The binder here covers a mixed surface on the target, where flexible loops, the exposed face of a helix and the edge of a sheet meet. Polar, positively charged and greasy side chains lie close together on it. The target is a SgcJ/EcaC family oxidoreductase from Alteromonadales, possibly one domain of a longer protein, and the binder is a nanobody. Every judgement about binding below rests on a computed estimate of the interface, and the structures are modelled too; nothing is measured.

Target sequence: MSQQEVQAKLERWASAFADLTTANICALYDDNASLWGTVSSRKRDSPELIKDYFSQIFTFEDRQVQINSSDIRIFGNVAICNGLYTLHWNKDGKTLTTSARFSIVYRKQNRGWLIVEHHSSAVPTEL
Starting nanobody: EVQLVESGGGLVQTGGSLRLSCTASGSITDFFEMGWYRQVPGTQYELVAGITYNGDTYYEDSVKGRFTISRDNAKNTLYLQMNSLKPEDTGMYYCAGTPIETALRSWGQGTQVTVSS

Computed backbone of the complex, before any changes:
């Protein structure tokens, strides 16, 4: 049950990335959450900063997230989700992709599981 | 790979001005964010000023009101106008940017700024 609930929240995050507005994706983050976004070097540790990050992201069209792998560990009312996802974006008709490693920490509250920490970093390029 | 090349550093007296330029070998609109960083030898790099994809700017408190970051997308160039320079502004200044596709920060090789008393 907790595993399925957290998996559903990860899938909700992925679908919200494709939304027209930032409202749904921002609502998945706890008021005290912090975010290290894939493409930004700035820590986003307030609702305003998290909204700012996604507002910049949402200027790109045809956004999609593919969850390539995920592993969920439950520690009482805390869950840690680790994995790989591929971010897809469109800029001026050109498709861009970004592969990233993520760690998301969820905490269960009255409203269910909310993100309290999200770290996303690029997969190093292989040369 | 987009290359970043800084220029415009030099020796200047306290209270003087310099304008740094960072020219990219490709389109700077491929970066989610760009910025200027500085380092005094033996210290950590510190952010001086940044500019986001949408053009929003942000500054380290010690330079706010004295430095202005800007960009010219048509020339693929990022600028840092530095006014009212102080000896503590001395350091190596680097241009850096985070490409959207790779999400791996690209750094220039730096340009030296020296502010004498």
């Amino acid at each position: 049950m907790s595993q399925q609930e957290v998996q559903a929240k990860l899938e909700r995050w992925a679908s919200a990335f494709a939304d027209l507005t930032t409202a749904n994706i921002c609502a998945l983050y706890d008021d005290n959450a912090s975010l290290w976004g894939t493409v930004s070097s700035r820590k986003r540790d307030s609702p305003e900063l998290i909204k700012d990050y996604f507002s910049q992201i949402f200027t790109f069209e045809d956004r999609q997230v593919q969850i390539n792998s995920s592993d969920i560990r439950i520690f009482g009312n805390v869950a840690i989700c680790n994995g790989l996802y591929t971010l897809h974006w469109n800029k001026d008709g050109k498709t861009l992709t970004t592969s990233a490693r993520f760690s998301i920490v969820y905490r269960k509250q009255n409203r269910g599981w909310l993100i309290v920490e999200h770290h996303s970093s690029a997969v190093p390029t292989e040369l | 790979e987009v290359q970043l090349v800084e220029s415009g550093g030099g020796l200047v007296q306290t209270g003087g001005s310099l304008r740094l330029s960072c020219t990219a070998s490709g389109s700077i609109t491929d970066f989610f964010e760009m910025g200027w960083y500085r380092q005094v030898p033996g210290t950590q790099y510190e952010l001086v000023a940044g500019i986001t994809y949408n053009g929003d700017t942000y500054y380290e408190d010690s330079v706010k009101g004295r430095f202005t970051i800007s960009r010219d997308n048509a020339k693929n160039t990022l600028y840092l106008q530095m006014n009212s320079l102080k000896p503590e502004d001395t350091g190596m200044y680097y241009c850096a940017g985070t490409p959207i596709e790779t999400a791996l920060r690209s750094w220039g090789q730096g340009t030296q700024v020296t502010v004498s008393s």

Residues are numbered sequentially along each chain. In the starting model, CDR1 of the binder lies over the target's loop at V39 to S41 and the helix carrying Y53 and Q56, while D30 pairs with K91 on a strand. CDR2 runs along the same helix and reaches R42. CDR3 places I100 against target residues F60, W89 and L96, with A103 and R105 beside the loop. Each step below is compared with the baseline, the best design so far, which at first is the starting nanobody.

Step 1: T29Y and A103Y

The first substitutions are T29Y in CDR1 and A103Y in CDR3. In the baseline, T29 hydrogen-bonds to target K91, and the small A103 rests on T38. If we introduce T29Y and A103Y, what we will see is, by prediction, far looser binding. The baseline stays. The model does not settle on a reliable placement, so no new contacts can be read. A likely contributor is bulk, since two large rings replace two small side chains.

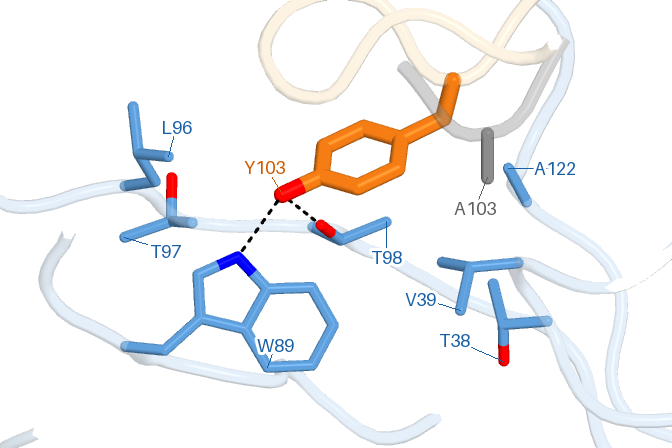
Close-up of A103Y, with the old side chain gray, the new one orange and target residues T38, V39, W89 and A122 among those in blue. Dashes in these pictures mark polar contacts in a single prediction; only those that persist from model to model count as bonds in the text.

Step 2: F32V and Y58K

F32V changes CDR1, where F32 lies against target V39, S40, Y53, Q56 and I57. Y58K changes CDR2, where the Y58 ring covers R42. Note: F32V with Y58K is expected to weaken the complex with the target greatly. The baseline is retained. The variant's interface is too uncertain to describe. One plausible cause is charge, because K58 would bring a second positive group towards R42; the share due to F32V remains unknown.

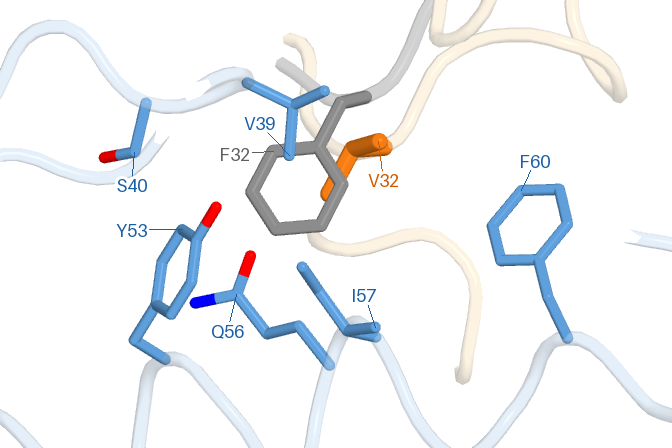
Close-up of F32V, with target residues V39, S40, Y53, Q56, I57 and F60.

Step 3: T52V and A103L

T52V falls in CDR2, where T52 touches target Q56. A103L returns to the CDR3 position that rests on T38. In terms of binding, T52V with A103L is predicted to be a large step backward from the running best, which is kept. Again the modelled interface is unreliable, and the fate of either contact is unclear. Leucine is much larger than alanine, so crowding at 103 may contribute, but the pair cannot be separated.

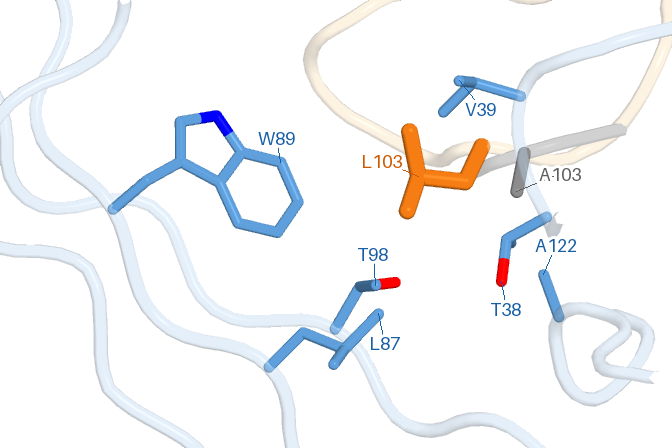
Close-up of A103L, with target residues T38, V39, L87, W89, T98 and A122.

Step 4: E33H and Y58E

E33 in CDR1 sits against target S40, and its side chain hydrogen-bonds to both the side chain and the backbone of S41. Y58 in CDR2 covers R42. The substitutions are E33H and Y58E. In this binder, the pair is predicted to reduce binding severely, and the baseline is unchanged. No dependable contacts emerge from the model. Y58E puts a negative charge near R42, which ought to suit it, so the loss of negative charge at 33 is the likelier problem, though this is only an inference.

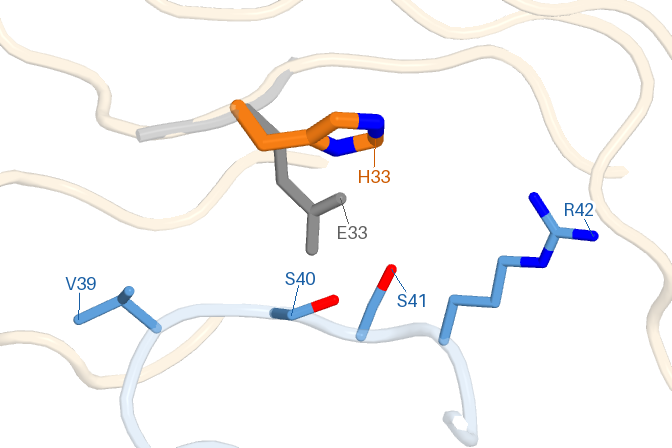
Close-up of E33H, with target residues V39, S40, S41 and R42.

Step 5: F32L and E33D

These substitutions are neighbors in CDR1. F32 spans target V39, S40, Y53, Q56 and I57, while E33 holds S40 and S41. If we introduce F32L and E33D, what we will see is, by prediction, looser binding, a plain loss but not an extreme one. The baseline stands. L32 still meets V39, Y53 and Q56 but gives up S40 and I57. D33 hydrogen-bonds to S40 and to the backbone of R42, and forms a salt bridge with R44. Elsewhere, the binder's Y53 leaves F60 and K91 for Q56. The smaller greasy surface at 32 and the lost Y53 contacts may outweigh the new charge pairing.

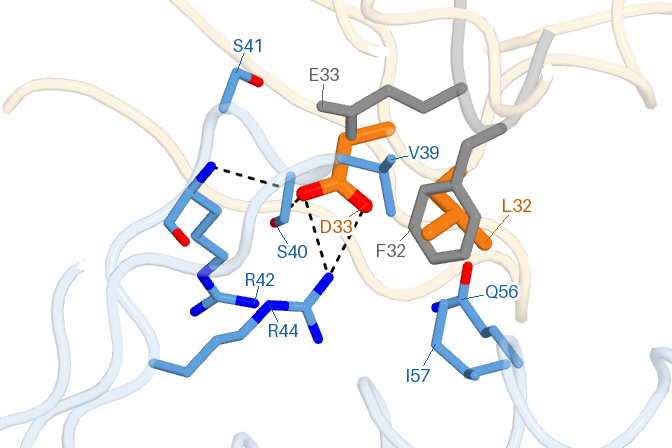
Close-up of F32L and E33D, with target residues V39, S40, S41, R42, R44, Q56 and I57.

Step 6: E33Q and D56E

E33Q removes the charge from the CDR1 residue that hydrogen-bonds to target S41. D56E lengthens a CDR2 acid that hydrogen-bonds to Q56 and lies near D52, a residue of like charge. Note: E33Q with D56E is expected to weaken the complex with the target by a wide margin, leaving the baseline in place. The pose is not trustworthy enough to show what changes. Both replacements are chemically modest, and the contacts do not explain so large a loss.

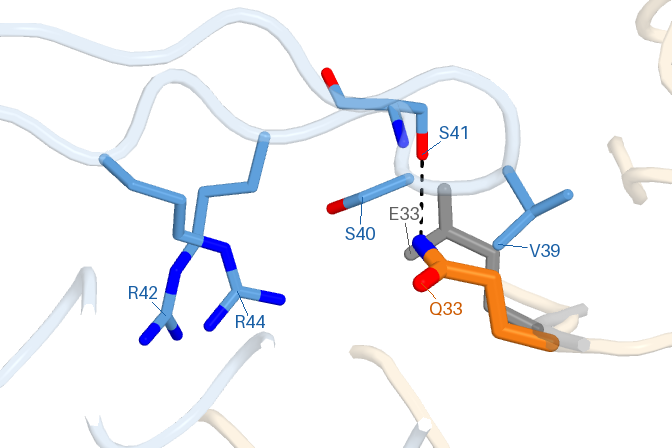
Close-up of E33Q, with target residues V39, S40, S41, R42 and R44.

Step 7: F32L and E101G

F32L appears again in CDR1, now with E101G in CDR3. F32 has the broad contacts described above, and E101 hydrogen-bonds to target T98 through its backbone. In terms of binding, F32L with E101G is predicted to be a step far backward from the running best, so the baseline does not move. The new interface cannot be read with confidence. Glycine removes the acidic side chain, yet the contact seen at 101 comes from the backbone, so the contacts offer no clear reason.

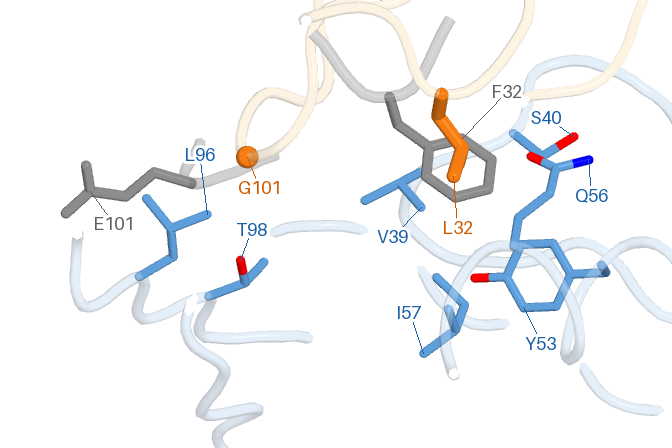
Close-up of F32L and E101G, with target residues V39, S40, Y53, Q56, I57, L96 and T98.

Step 8: F32A and E33D

E33D returns, this time beside F32A. The starting contacts are the same: F32 against target V39, S40, Y53, Q56 and I57, and E33 on S40 and S41. In this binder, F32A with E33D is predicted to boost binding greatly, and the design becomes the new baseline. The whole pose shifts. A32 touches V39 and Y53, and its backbone hydrogen-bonds to R44. D33 hydrogen-bonds to S40 and to the backbone of S41 and R42, and forms a salt bridge with R44. The backbones of T29 and D30 now reach Q56. Step 5 has the same D33, so the difference between the two lies at 32, where the smaller alanine probably permits a closer fit.

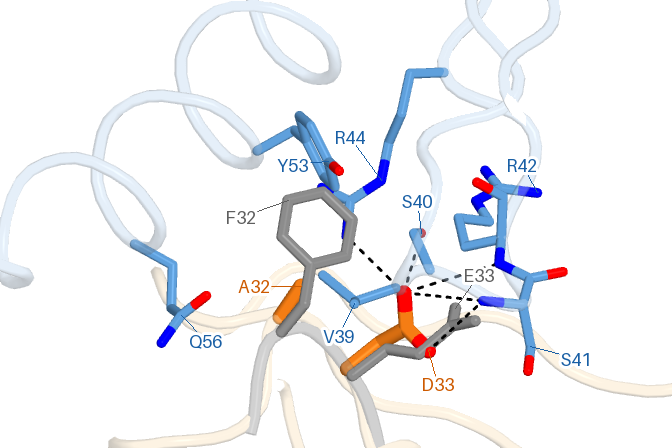
Close-up of F32A and E33D, with the old binder laid onto the new pose and target residues V39, S40, S41, R42, R44, Y53 and Q56.

Step 9: D33W and T98K

D33W replaces the CDR1 acid that now holds target S40, S41, R42 and R44. T98K alters a CDR3 residue resting on V39. If we introduce D33W and T98K, what we will see is, by prediction, far looser binding. The step 8 design remains the baseline. No firm contacts can be assigned to the variant. Tryptophan carries no charge to pair with R44, which probably matters, though T98K may share the blame.

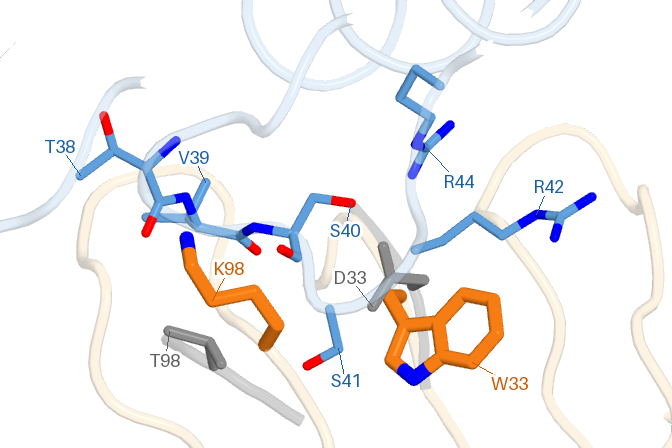
Close-up of D33W and T98K, with the variant laid onto the earlier design's pose and target residues T38, V39, S40, S41, R42 and R44.

Step 10: Y53L and R105V

In the shifted pose, the binder's Y53 in CDR2 lies on target S55, Q56 and T59, and its backbone hydrogen-bonds to D52. R105 in CDR3 hydrogen-bonds to S41. The substitutions are Y53L and R105V. Note: this pair is expected to weaken the complex with the target strongly, and the baseline is kept. The model leaves the variant's position unresolved. Valine cannot replace the side-chain hydrogen bond of R105, and leucine lacks the tyrosine ring; either change may contribute.

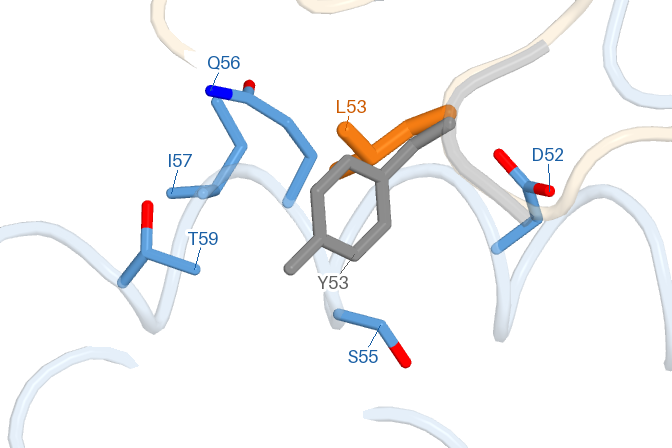
Close-up of Y53L, with the variant laid onto the earlier design's pose and target residues D52, S55, Q56, I57 and T59.

Step 11: Y53N and A103M

Y53N changes the same CDR2 tyrosine, and A103M enlarges a CDR3 alanine that makes only slight contact with target T38, V39, T98 and A122. In terms of binding, Y53N with A103M is predicted to be a long step backward from the running best, which stands. N53 retains only Q56, through a hydrogen bond and contact. M103 spreads over T38, V39, W89 and T98, and E101 gains a salt bridge with K94. Those gains do not compensate, perhaps because asparagine covers much less of the helix than tyrosine does.

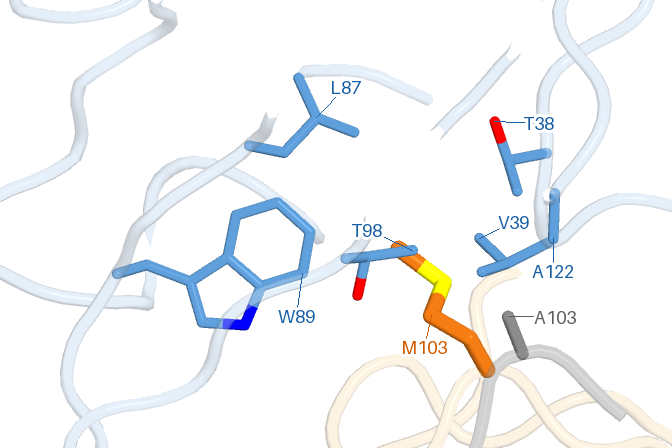
Close-up of A103M, with target residues T38, V39, L87, W89, T98 and A122.

Step 12: F31Y and D33T

F31Y adds a hydroxyl to a CDR1 ring that lies at the margin of the interface, near target Q56. D33T replaces the acid that pairs with R44 and hydrogen-bonds along S40 to R42. In this binder, F31Y with D33T is predicted to reduce binding drastically, and the baseline persists. Its contacts cannot be judged reliably. Threonine is polar but neutral, so losing the charge opposite R44 is the likely weakness.

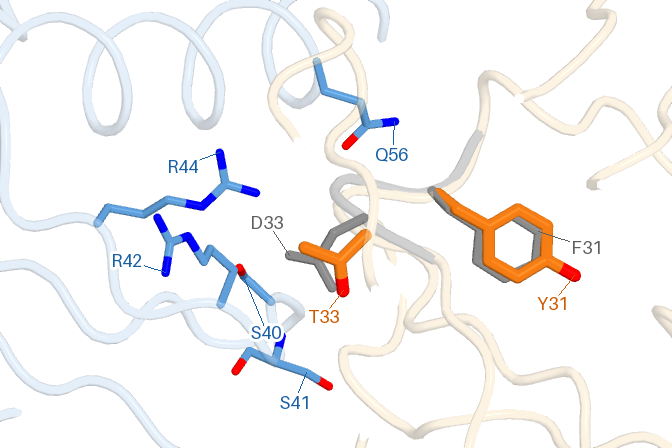
Close-up of F31Y and D33T, with the variant laid onto the earlier design's pose and target residues S40, S41, R42, R44 and Q56.

Step 13: N54Y and A103N

N54 in CDR2 lies on target D52 and hydrogen-bonds to it through its backbone; A103 in CDR3 makes its slight contacts around T98. The substitutions are N54Y and A103N. If we introduce them, what we will see is, by prediction, looser binding, by a plain margin. The baseline is not replaced. Y54 keeps D52 and adds contact and a hydrogen bond with S55, while N103 rests on T98 and A122. The listed contacts look no poorer, so they do not account for the loss.

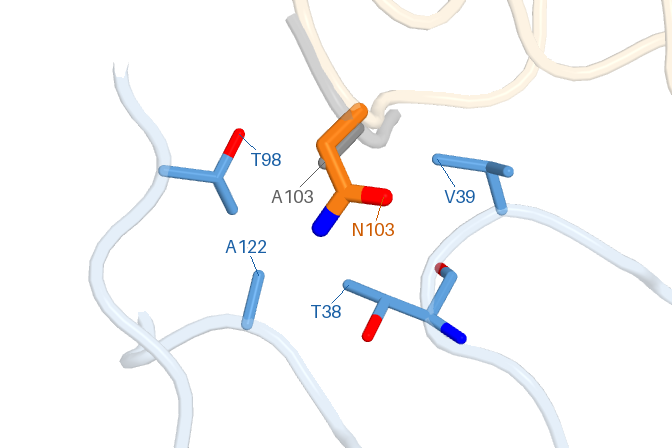
Close-up of A103N, with target residues T38, V39, T98 and A122.

Step 14: Y58E and T98V

Y58E returns in CDR2, where Y58 covers target R42, and T98V changes the CDR3 residue resting on V39. Note: Y58E with T98V is expected to strengthen the complex with the target, a plain gain, and the design becomes the new baseline. E58 keeps its contact with R42 and adds a salt bridge; V98 stays on V39. D33 and T52 also close on R42, and E101 forms a salt bridge with K91. The added negative charge near R42 is a sensible explanation, but the two substitutions are not tested apart.

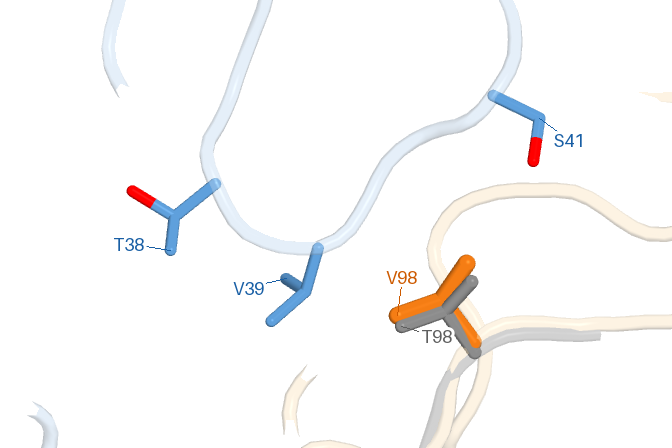
Close-up of T98V, with target residues T38, V39 and S41.

Step 15: T52V and R105K

T52 in CDR2 now touches target R42 and R44 and hydrogen-bonds to D52, while R105 in CDR3 hydrogen-bonds to S41. The substitutions are T52V and R105K. In terms of binding, the pair is predicted to be a step far backward from the running best, so the step 14 design stays. V52 keeps contact with R42, R44 and D52 but cannot hydrogen-bond; K105 only grazes S41. The loss of polar contacts at both sites is the probable reason.

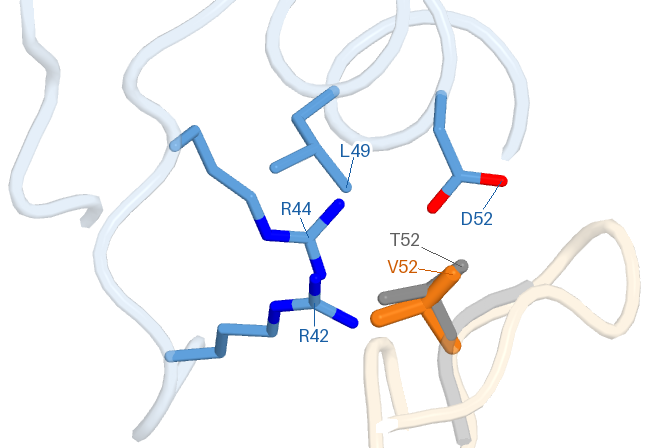
Close-up of T52V, with target residues R42, R44, L49 and D52.

Step 16: D30G and T57P

D30 in CDR1 forms a salt bridge with target K91, and its backbone hydrogen-bonds to Q56. T57 in CDR2 lies at the edge, near R42. The substitutions are D30G and T57P. In this binder, they are predicted to reduce binding heavily, and the baseline holds. G30 is left with a faint touch on Q56, and P57 stays marginal. D33 also loses its contact with R42, and the backbone of A32 loses R44. Removing the charge that pairs with K91 is the clearest likely cause.

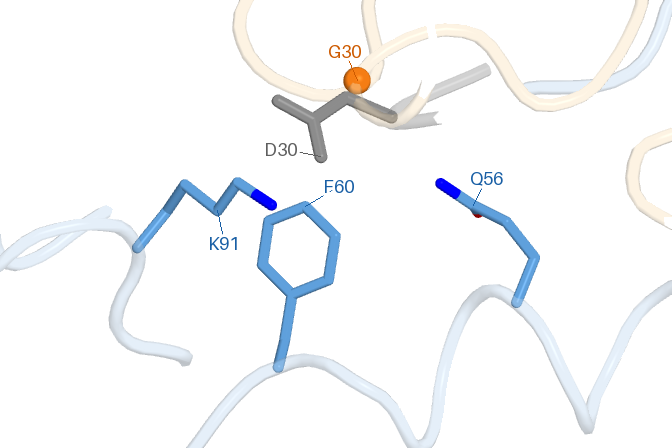
Close-up of D30G, with target residues Q56, F60 and K91.

Step 17: T52E and I100T

T52E places an acid at the CDR2 position that hydrogen-bonds to target D52. I100T changes the CDR3 side chain set against F60 and W89. If we introduce T52E and I100T, what we will see is, by prediction, far looser binding, and the baseline remains. The resulting pose is too doubtful to interpret. E52 would face the like charge of D52, and threonine offers less greasy surface than isoleucine; both may count.

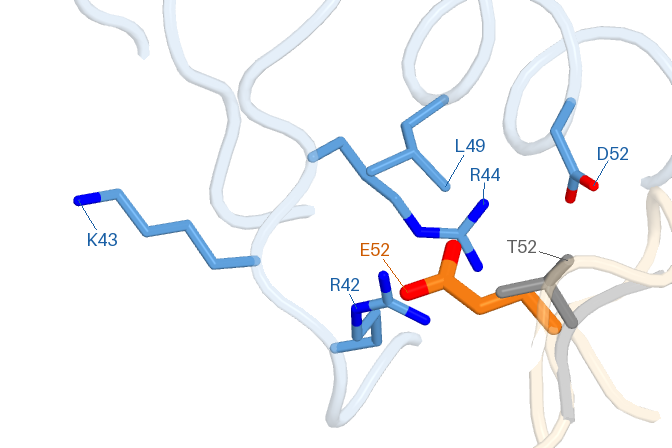
Close-up of T52E, with the variant laid onto the earlier design's pose and target residues R42, K43, R44, L49 and D52.

Step 18: E58A and A103V

E58A removes the CDR2 acid in a salt bridge with target R42, and A103V enlarges the CDR3 alanine near T38, V39, T98 and A122. Note: E58A with A103V is expected to weaken the complex with the target greatly, so the baseline is unchanged. A58 only brushes R42, while V103 rests more fully on V39, T98 and A122. The missing charge pair probably costs more than the added greasy contact returns.

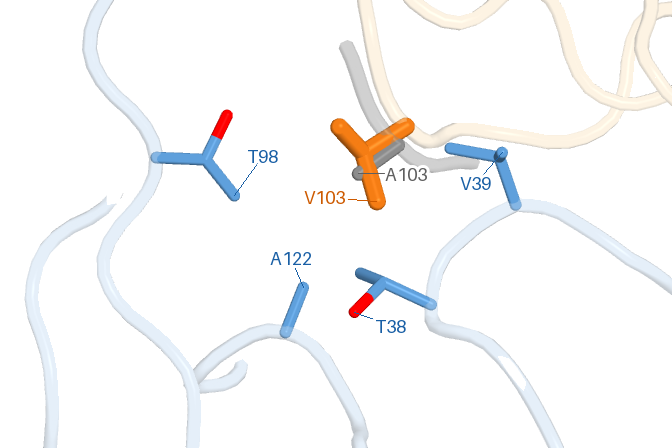
Close-up of A103V, with target residues T38, V39, T98 and A122.

The overall best is therefore the step 14 design, which carries F32A, E33D, Y58E and T98V and is predicted to bind far better than the starting nanobody.

Final nanobody: EVQLVESGGGLVQTGGSLRLSCTASGSITDFADMGWYRQVPGTQYELVAGITYNGDTEYEDSVKGRFTISRDNAKNTLYLQMNSLKPEDTGMYYCAGVPIETALRSWGQGTQVTVSS

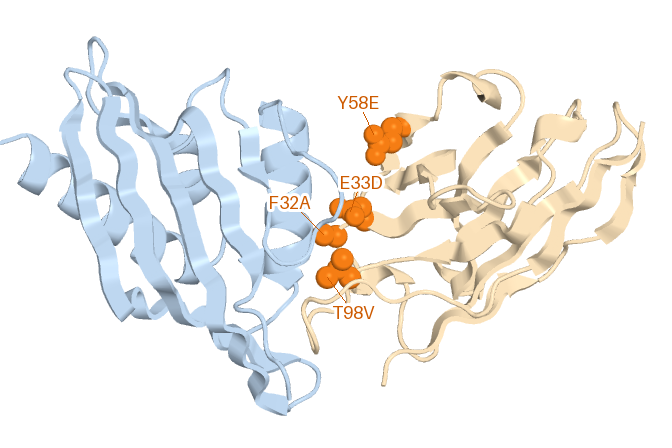
The whole final complex, with the target pale blue, the binder pale orange and the side chains that differ from the start as orange spheres.

What the target asks of a binder

The predictions favor acids facing the target's positive patch. D33 serves S40, S41, R42 and R44, and every neutral replacement tried at 33 accompanies a large loss. D30 pairs with K91, E101 does the same, and D56 and E58 pair with R42. At 58, lysine and alanine both appear in losing pairs; glutamate also loses once, beside E33H, so its value seems to depend on its surroundings.

Beside D33, position 32 favors a small side chain: alanine is predicted to be far better than leucine in an otherwise identical design. Position 52 favors threonine, which hydrogen-bonds to D52, over valine or glutamate. Position 53 favors tyrosine, whose ring covers S55 and Q56, and position 100 favors a greasy residue against F60 and W89. R105 supplies a hydrogen bond to S41 that neither valine nor lysine is seen to replace. At 98, valine suits V39 in the best design, while lysine appears only in a losing pair.

The main things to avoid are neutral or positive side chains opposite R42 and R44, an added acid beside D52, and changes at A103, where tyrosine, leucine, methionine, asparagine and valine all accompany losses. Most of these substitutions are tested in pairs, so these lessons, apart from the alanine and leucine comparison at 32, are tendencies rather than isolated effects.